The binder in this study covers a mostly helical surface of the fourth winged-helix domain of elongation factor SelB from an Acidobacteriota bacterium, where a nonpolar patch lies beside charged side chains and a short loop. The binder is a nanobody, numbered sequentially along its chain rather than by an antibody scheme. All structures and binding outcomes here come from prediction, and none has been measured.

Target sequence: MPAAAADRMLKLLQRQKVLVRVDVLLFHDEALKRLKAEVAALKTSAGAGARIDVATFKERFGVTRKFAIPLLEYLDRERVTRRMGESRVVL

Starting nanobody: DVQLVESGGGLVQAGGSLRVSCAASGRTSSIKSMGWFRQAPGKEREFVAAIMLLFGNTYYADSVKGRFTISRDSAKNTVYLQMNSLKPEDTAVYYCAATVRKSASRIGRLGFYDYWGQGTQVTVSS

Structure prediction before any mutation:
């Protein structure tokens, strides 16, 4: 997609206030809300000590590492997870 | 529980287009992915397309890539399969399927899906 067309599309979607910037990426607000809920629910469904690492995140949500890392860092900032070495604990 | 109802099947000429729909009802908030499978007479049911509902990631069988598009209307818990450039070999009963599990690697497997519709017939004539 040409850079000018992509820029116009991004501005339009942001004006609708349905997109949220995570690092250099844009995500639907509702998708991020649901992501937080689904990761938080791992604690109730998987039991004590629920964890999620990059590989598991990619497999569960069907995203590449390029998207998984910023989303996991977002979850850390939102206090849904906390980084513990190579994995994250669900708070 | 979850019920799936397909619609939009019919007779279409080769080279034509058709859109089939699948409406989900019941406890639809538990559904994580939805997909389409098809079964031609005398053949095994085969994967066609799927969508993971959270981010809208789509997956396609090689035989339909570039011709078929899966999409969804999250407000209505409905998924669509737009079928373009149809061929006689696309003739089959098309089944909607849904799962409460999350896995990118299993998205094309029959056993991954917990709920199934009754199917809609698509017939492509020459």
């Amino acid at each position: 997609m040409p850079a000018a067309a992509a820029d116009r599309m991004l501005k339009l979607l942001q004006r609708q206030k349905v997109l949220v910037r995570v690092d250099v990426l844009l995500f639907h607000d509702e998708a991020l809300k649901r992501l937080k809920a689904e990761v938080a629910a791992l604690k109730t469904s998987a039991g004590a000590g629920a964890r999620i690492d990059v590989a598991t995140f990619k497999e569960r949500f069907g995203v590449t590492r390029k998207f998984a890392i910023p989303l996991l860092e977002y979850l850390d900032r939102e206090r849904v997870t906390r980084r513990m070495g190579e994995s994250r604990v669900v708070l | 529980d979850v019920q799936l109802v397909e619609s939009g099947g019919g007779l279409v000429q080769a080279g034509g287009s058709l859109r089939v729909s699948c409406a989900a009802s019941g406890r639809t908030s538990s559904i994580k992915s939805m997909g389409w499978f098809r079964q031609a007479p005398g053949k095994e049911r085969e994967f066609v397309a799927a969508i993971m509902l959270l981010f809208g990631n789509t997956y396609y069988a090689d035989s339909v890539k570039g011709r078929f598009t899966i999409s969804r209307d999250s407000a209505k818990n409905t998924v669509y399969l737009q079928m373009n450039s149809l061929k006689p070999e696309d003739t089959a009963v098309y089944y909607c399927a849904a799962t409460v599990r999350k896995s990118a690697s299993r998205i094309g497997r029959l056993g991954f899906y917990d709920y199934w519709g009754q199917g809609t017939q698509v017939t492509v004539s020459s």

At the outset, the nanobody's CDR2 loop lies across the nonpolar patch, CDR1 reaches the target's Glu38, and CDR3 runs alongside its Glu59. Each round mutates the current lead, initially the starting nanobody, and is compared with it.

## Round 1: Ser103Gln

What happens when Ser103 in the binder's CDR3 becomes glutamine? Ser103Gln scores below the current lead. The serine hydrogen-bonds to the target's Glu59, whereas the mutant cannot be placed on the target with confidence. Glutamine can also donate a hydrogen bond, but it may be too long for this spacing.

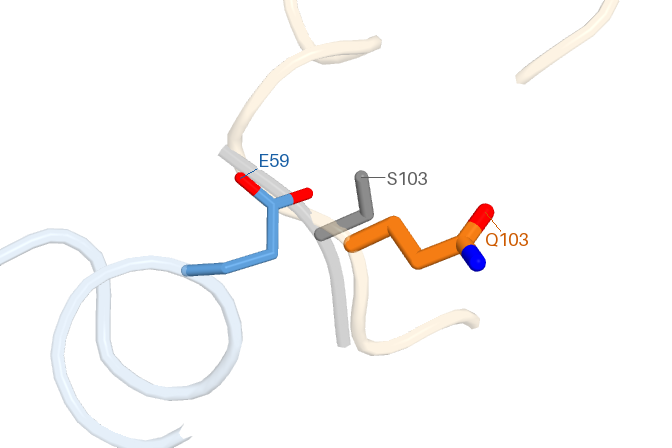
Ser103Gln beside the target's Glu59, with the old side chain in gray, the new one in orange and target residues in blue. The close-ups each come from a single predicted structure, whose polar contacts are dashed; the description keeps to bonds found in a majority of the models.

## Round 2: Phe55Tyr

How does a hydroxyl on the binder's Phe55, in CDR2, affect the complex? Phe55Tyr is predicted to destabilize it severely. Phenylalanine rests against the target's Phe27, Ala31, Val63 and Leu71, and tyrosine yields no reliable pose. These nonpolar surroundings probably offer the hydroxyl neither room nor a partner.

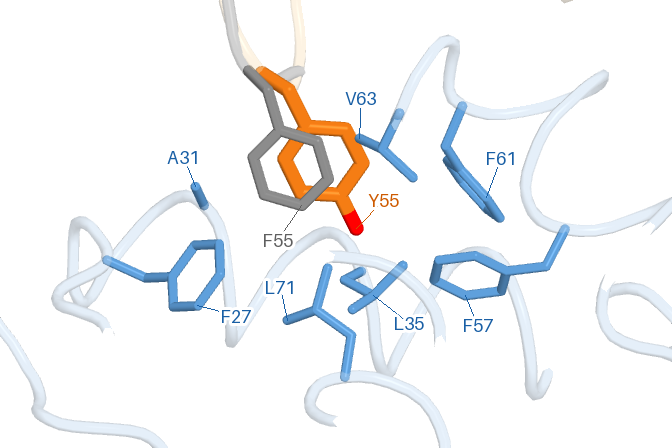
Phe55Tyr laid onto the earlier pose, near target residues including Phe27, Ala31, Val63 and Leu71.

## Round 3: Tyr59Trp

What does tryptophan do in place of the binder's Tyr59, in CDR2? Tyr59Trp outperforms the current lead in silico and is carried forward. Tyrosine only grazes the target's Gly62, while tryptophan lies against it. Glycine leaves its backbone exposed, which a broader ring plausibly covers better. The binder's Phe55 also loses contact with the target's Val63.

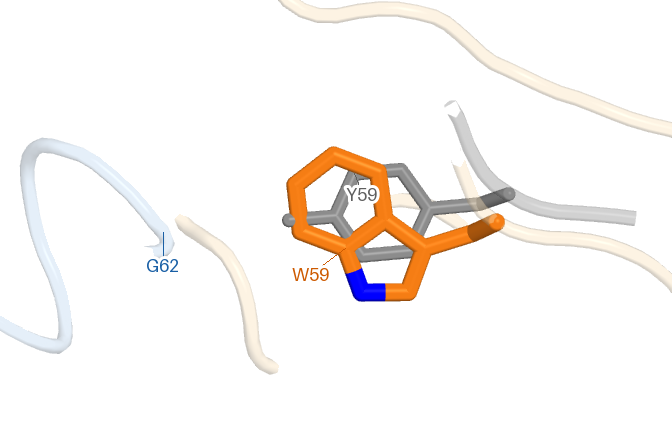
Tyr59Trp next to the target's Gly62.

## Round 4: Phe55Asp

How does the binder fare with aspartate at position 55? With Phe55Asp, predicted affinity decreases sharply. The current lead's ring touches the target's Phe27, Ala31, Leu35 and Leu71, while the mutant has no dependable pose. Aspartate likely leaves that space unfilled and brings a charge that is costly to remove from water.

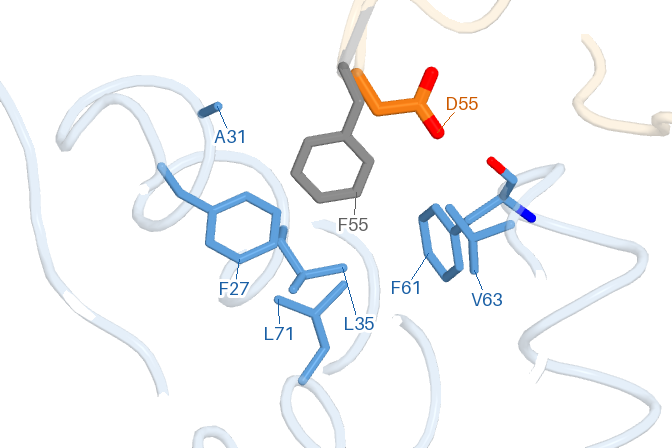
Phe55Asp overlaid on the earlier pose, near target residues including Phe27, Ala31, Leu35 and Leu71.

## Round 5: Ser105Glu

What follows when the binder's Ser105, in CDR3, becomes glutamate? Ser105Glu underperforms in silico. Serine hydrogen-bonds to the target's Glu59 through both backbone and side chain. Glutamate keeps only the backbone bond and brings negative charges together. The likely repulsion and lost side-chain bond seem to outweigh a new backbone bond from the binder's Ala104 to Glu59.

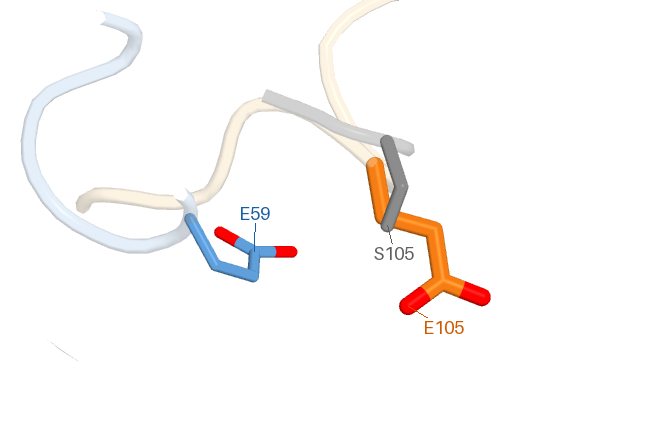
Ser105Glu alongside the target's Glu59.

## Round 6: Ser103Tyr

What is the effect of an aromatic ring at binder position 103? Ser103Tyr scores far below the current lead. Tyrosine trades serine's hydrogen bond to the target's Glu59 for packing against Thr56, Glu59 and Arg60.

Elsewhere, the binder's Lys102 loses its salt bridge to the target's Glu38 and its contact with Phe61, ending up near the like-charged Arg60. The binder's Met52 also leaves the target's Gly62. The bulky ring appears to disturb the wider fit.

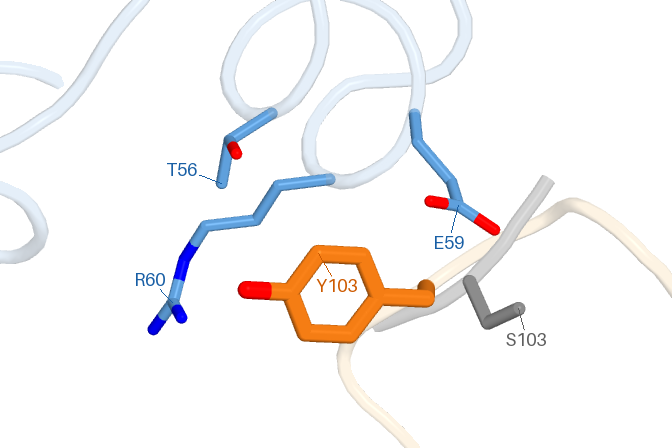
Ser103Tyr with the target's Thr56, Glu59 and Arg60.

## Round 7: Lys102Pro

How does proline compare with the binder's Lys102, in CDR3? Lys102Pro is predicted to improve binding and joins the current lead. Lysine lies against the target's Glu38, Arg60 and Phe61 and forms a salt bridge with Glu38. Proline touches only Arg60, while the binder's Lys32 gains packing against Glu38 and its Phe55 regains the target's Val63.

The contacts do not readily explain the gain. Proline may stiffen the loop in a useful shape.

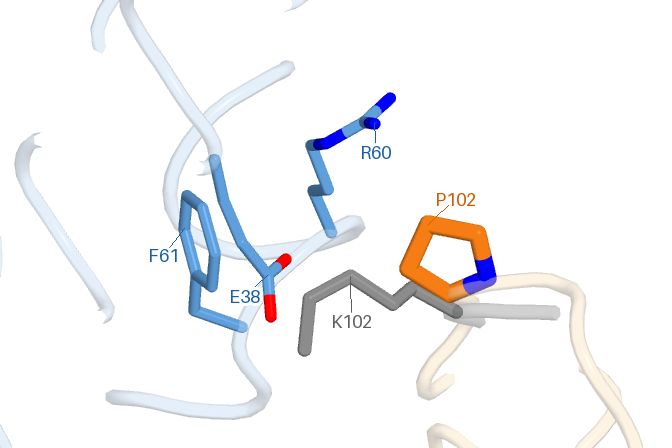
Lys102Pro near the target's Glu38, Arg60 and Phe61.

## Round 8: Lys32Arg

Does it matter whether lysine or arginine occupies binder position 32, in CDR1? Lys32Arg leaves predicted affinity about the same, so lysine stays. Both residues touch the target's Glu38 and form a salt bridge with it. Arginine also approaches the positively charged target residue Arg34, which may offset any benefit from its broader charged tip.

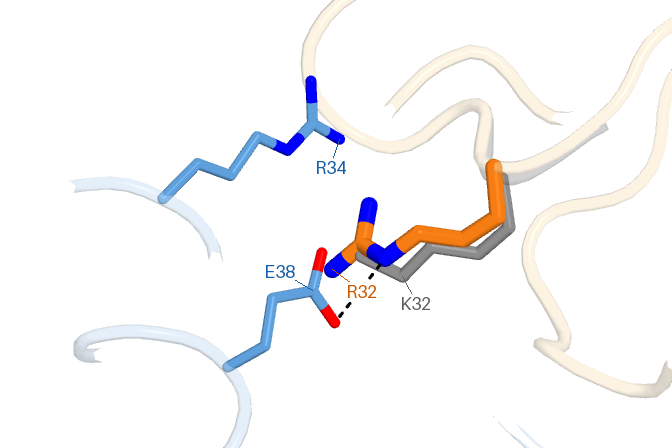
Lys32Arg with the target's Arg34 and Glu38.

## Round 9: Ala104Asp

What comes of replacing the binder's Ala104, in CDR3, with aspartate? Ala104Asp is predicted to impair binding greatly, and its placement on the target is uncertain. Alanine makes a backbone-to-backbone hydrogen bond with the target's Glu59. At such close range, a larger, acidic side chain probably crowds the surface or repels the glutamate.

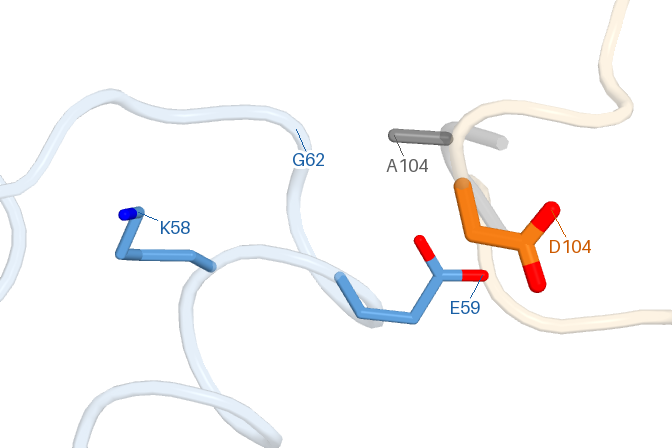
Ala104Asp laid onto the earlier pose, beside the target's Lys58, Glu59 and Gly62.

## Round 10: Gly111Asp

And what about aspartate at the binder's Gly111, further along CDR3? Gly111Asp scores about level with the current lead and is not kept. Neither residue makes lasting contact with the target, so the added charge presumably has little to attract or repel there.

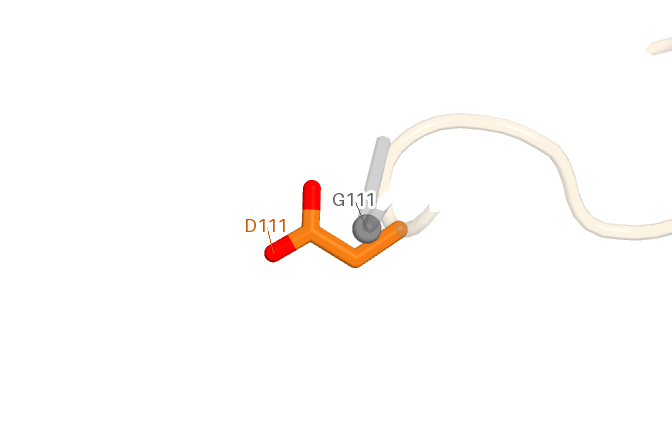
Gly111Asp, with no target residue close enough to be drawn.

## Round 11: Asn57Tyr

How does the complex respond to tyrosine at the binder's Asn57, in CDR2? Asn57Tyr underperforms by a wide margin in silico. Asparagine hydrogen-bonds to the target backbone at Phe61 and Gly62. Tyrosine instead leans on Gly62, Val63 and Phe67. That packing apparently cannot replace an amide that satisfies the target's polar backbone groups.

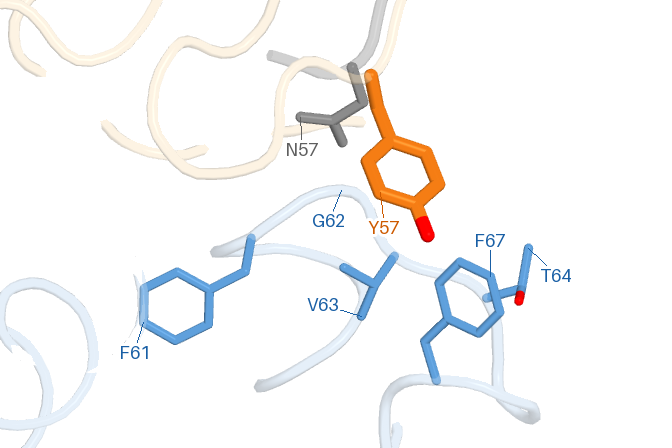
Asn57Tyr near target residues including Phe61, Gly62, Val63 and Phe67.

## Round 12: Pro102Arg

What does arginine do at binder position 102? With Pro102Arg, predicted affinity increases, and this design becomes the current lead. Proline touches only the target's Arg60, while arginine lies along Arg60 and Phe61 and forms a salt bridge with Glu38. The binder's Lys32 gives up its own bridge to Glu38, and its Phe55 loses the target's Val63.

Lysine made similar contacts here yet scored below proline, so charge alone is not the explanation. Arginine's flat, longer-reaching tip may fit better.

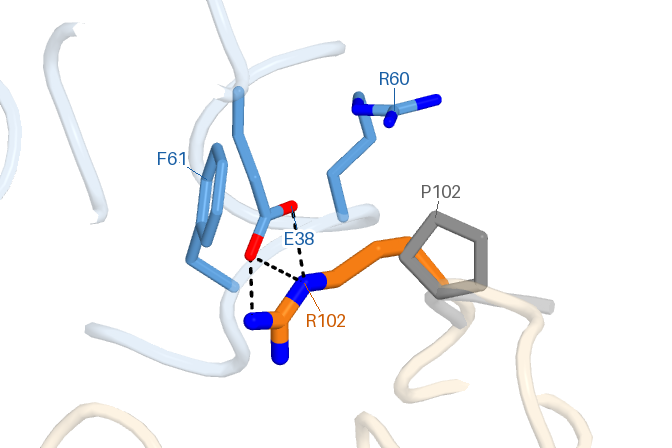
Pro102Arg with the target's Glu38, Arg60 and Phe61.

## Round 13: Arg102Gly

What if binder position 102 has no side chain? Arg102Gly is predicted to destabilize the complex. The salt bridge to the target's Glu38 and the packing on Arg60 and Phe61 disappear. Glycine merely brushes Glu59 and Arg60, although the binder's Phe55 recovers the target's Val63. Glycine seems to offer neither arginine's reach nor proline's rigidity.

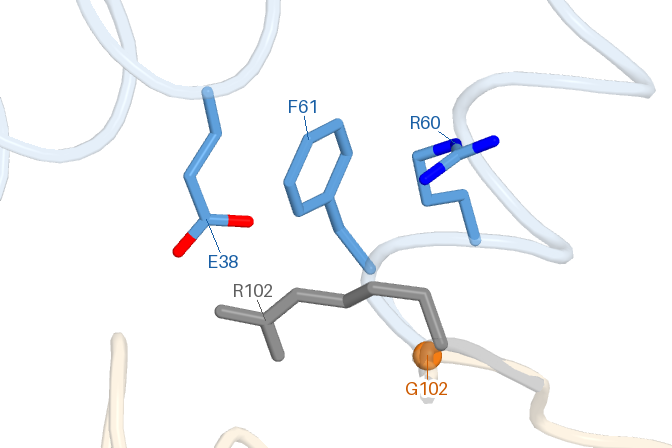
Arg102Gly near the target's Glu38, Arg60 and Phe61.

## Round 14: Leu54Lys

How does lysine fare in place of the binder's Leu54, in CDR2? Leu54Lys scores well below the current lead, by a large margin, and produces no trustworthy pose. Leucine nestles among the target's Ala31, Arg34, Leu35 and Phe61. Lysine would likely put a charge into a largely nonpolar site, next to the already positive Arg34.

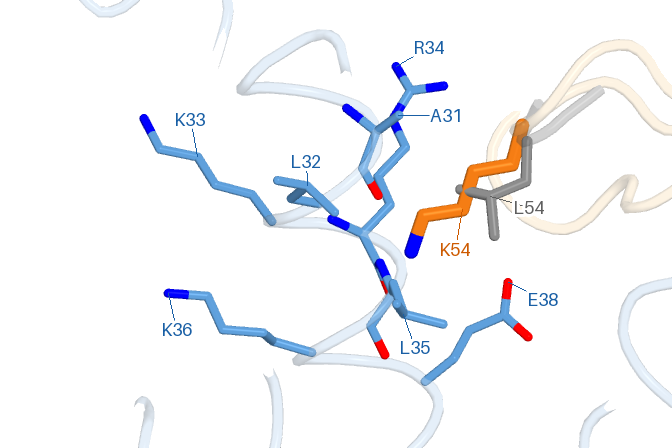
Leu54Lys overlaid on the earlier pose, near target residues including Ala31, Arg34, Leu35 and Glu38.

## Round 15: Met52Asn

What changes when the binder's Met52, in CDR2, becomes asparagine? Met52Asn is predicted to impair binding severely. Methionine covers the target's Phe61 and Gly62, whereas asparagine hydrogen-bonds to their backbone.

The binder's Phe55 gains contact with the target's Phe61 and Val63, and its Asn57 with Val63. However, its Leu54 loses the target's Leu35 and Phe61, and its Lys32 loses Glu38. Methionine's nonpolar bulk may be what keeps the loop seated.

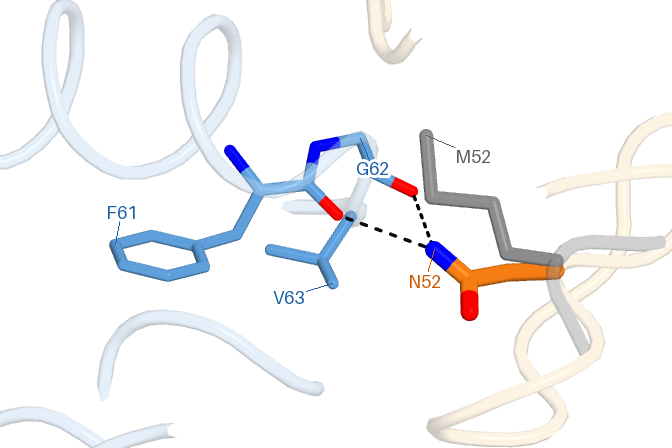
Met52Asn with the target's Phe61, Gly62 and Val63, the old binder laid onto the new pose.

## Round 16: Phe55Ile

How does a different nonpolar residue, isoleucine, perform at binder position 55? Predicted affinity decreases steeply with Phe55Ile. Phenylalanine reaches the target's Phe27, Ala31 and Leu71, but the shorter, branched isoleucine only skims Val63 and Leu71. Taken with tyrosine and aspartate, this suggests that the site selects for shape as well as nonpolar character.

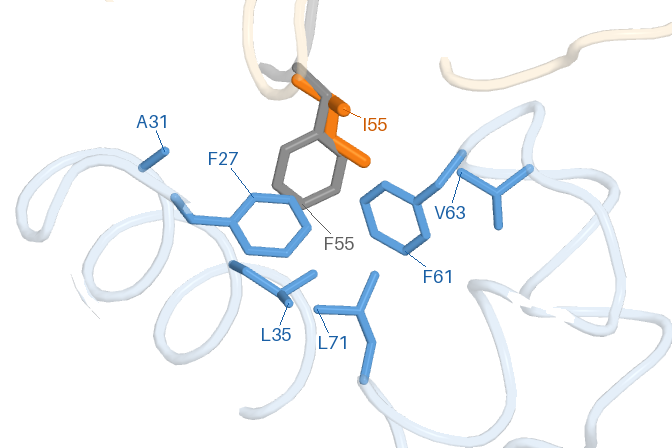
Phe55Ile near target residues including Phe27, Ala31, Val63 and Leu71.

## Round 17: Ser105His

What does histidine bring to binder position 105? Ser105His performs about as well as the current lead in silico, and serine is retained. Histidine preserves the backbone and side-chain hydrogen bonds to the target's Glu59 and adds packing against it, while the binder's Ala104 gains a backbone bond to Glu59. Donating a hydrogen bond, which glutamate's side chain normally cannot do, seems to matter more here than size.

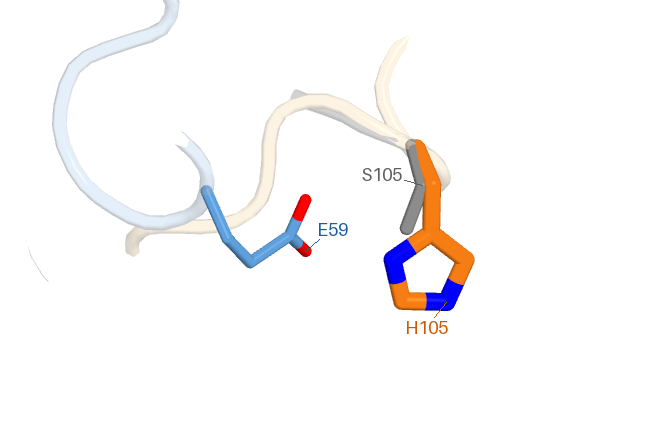
Ser105His beside the target's Glu59, the old binder laid onto the new pose.

## What this target favors

The best design is the one from round 12, which differs from the start by Tyr59Trp and Lys102Arg. It scores far above the starting nanobody, and its interface is predicted with confidence.

Final nanobody: DVQLVESGGGLVQAGGSLRVSCAASGRTSSIKSMGWFRQAPGKEREFVAAIMLLFGNTWYADSVKGRFTISRDSAKNTVYLQMNSLKPEDTAVYYCAATVRRSASRIGRLGFYDYWGQGTQVTVSS

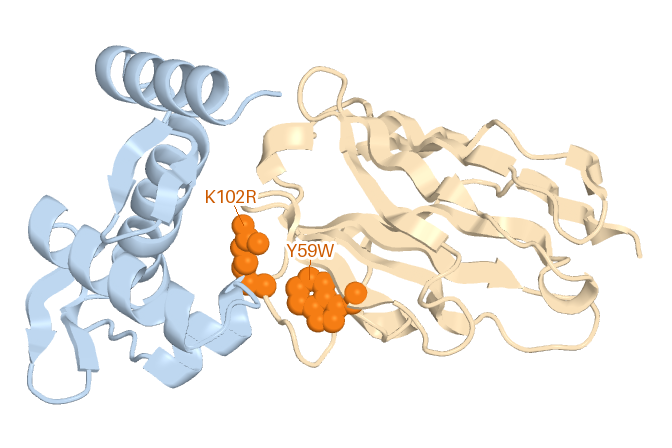
The final complex, with the target in pale blue, the binder in pale orange and the side chains that differ from the start as orange spheres.

In CDR2, the predictions favor Leu54 and Phe55 against the nonpolar patch around the target's Phe27, Ala31, Leu35, Phe61 and Leu71. At the target's Phe61 and Gly62, they favor nonpolar cover from the binder's Met52 and backbone hydrogen bonds from its Asn57, with its broad Trp59 ring over Gly62.

In CDR3, they favor Arg102, which pairs with the target's Glu38 and lies along Arg60 and Phe61. The target's Glu59 is best met by the binder's small Ser103 and Ala104, followed by a hydrogen-bond donor, serine or histidine, at 105. Binder position 32 accepts lysine or arginine, and 111 tolerates aspartate.

The predictions disfavor charge in the nonpolar patch, acids at binder positions 104 and 105, larger residues at 103, glycine at 102 and every tested substitute for Phe55. They also disfavor trading packing for hydrogen bonds at 52, or the reverse at 57.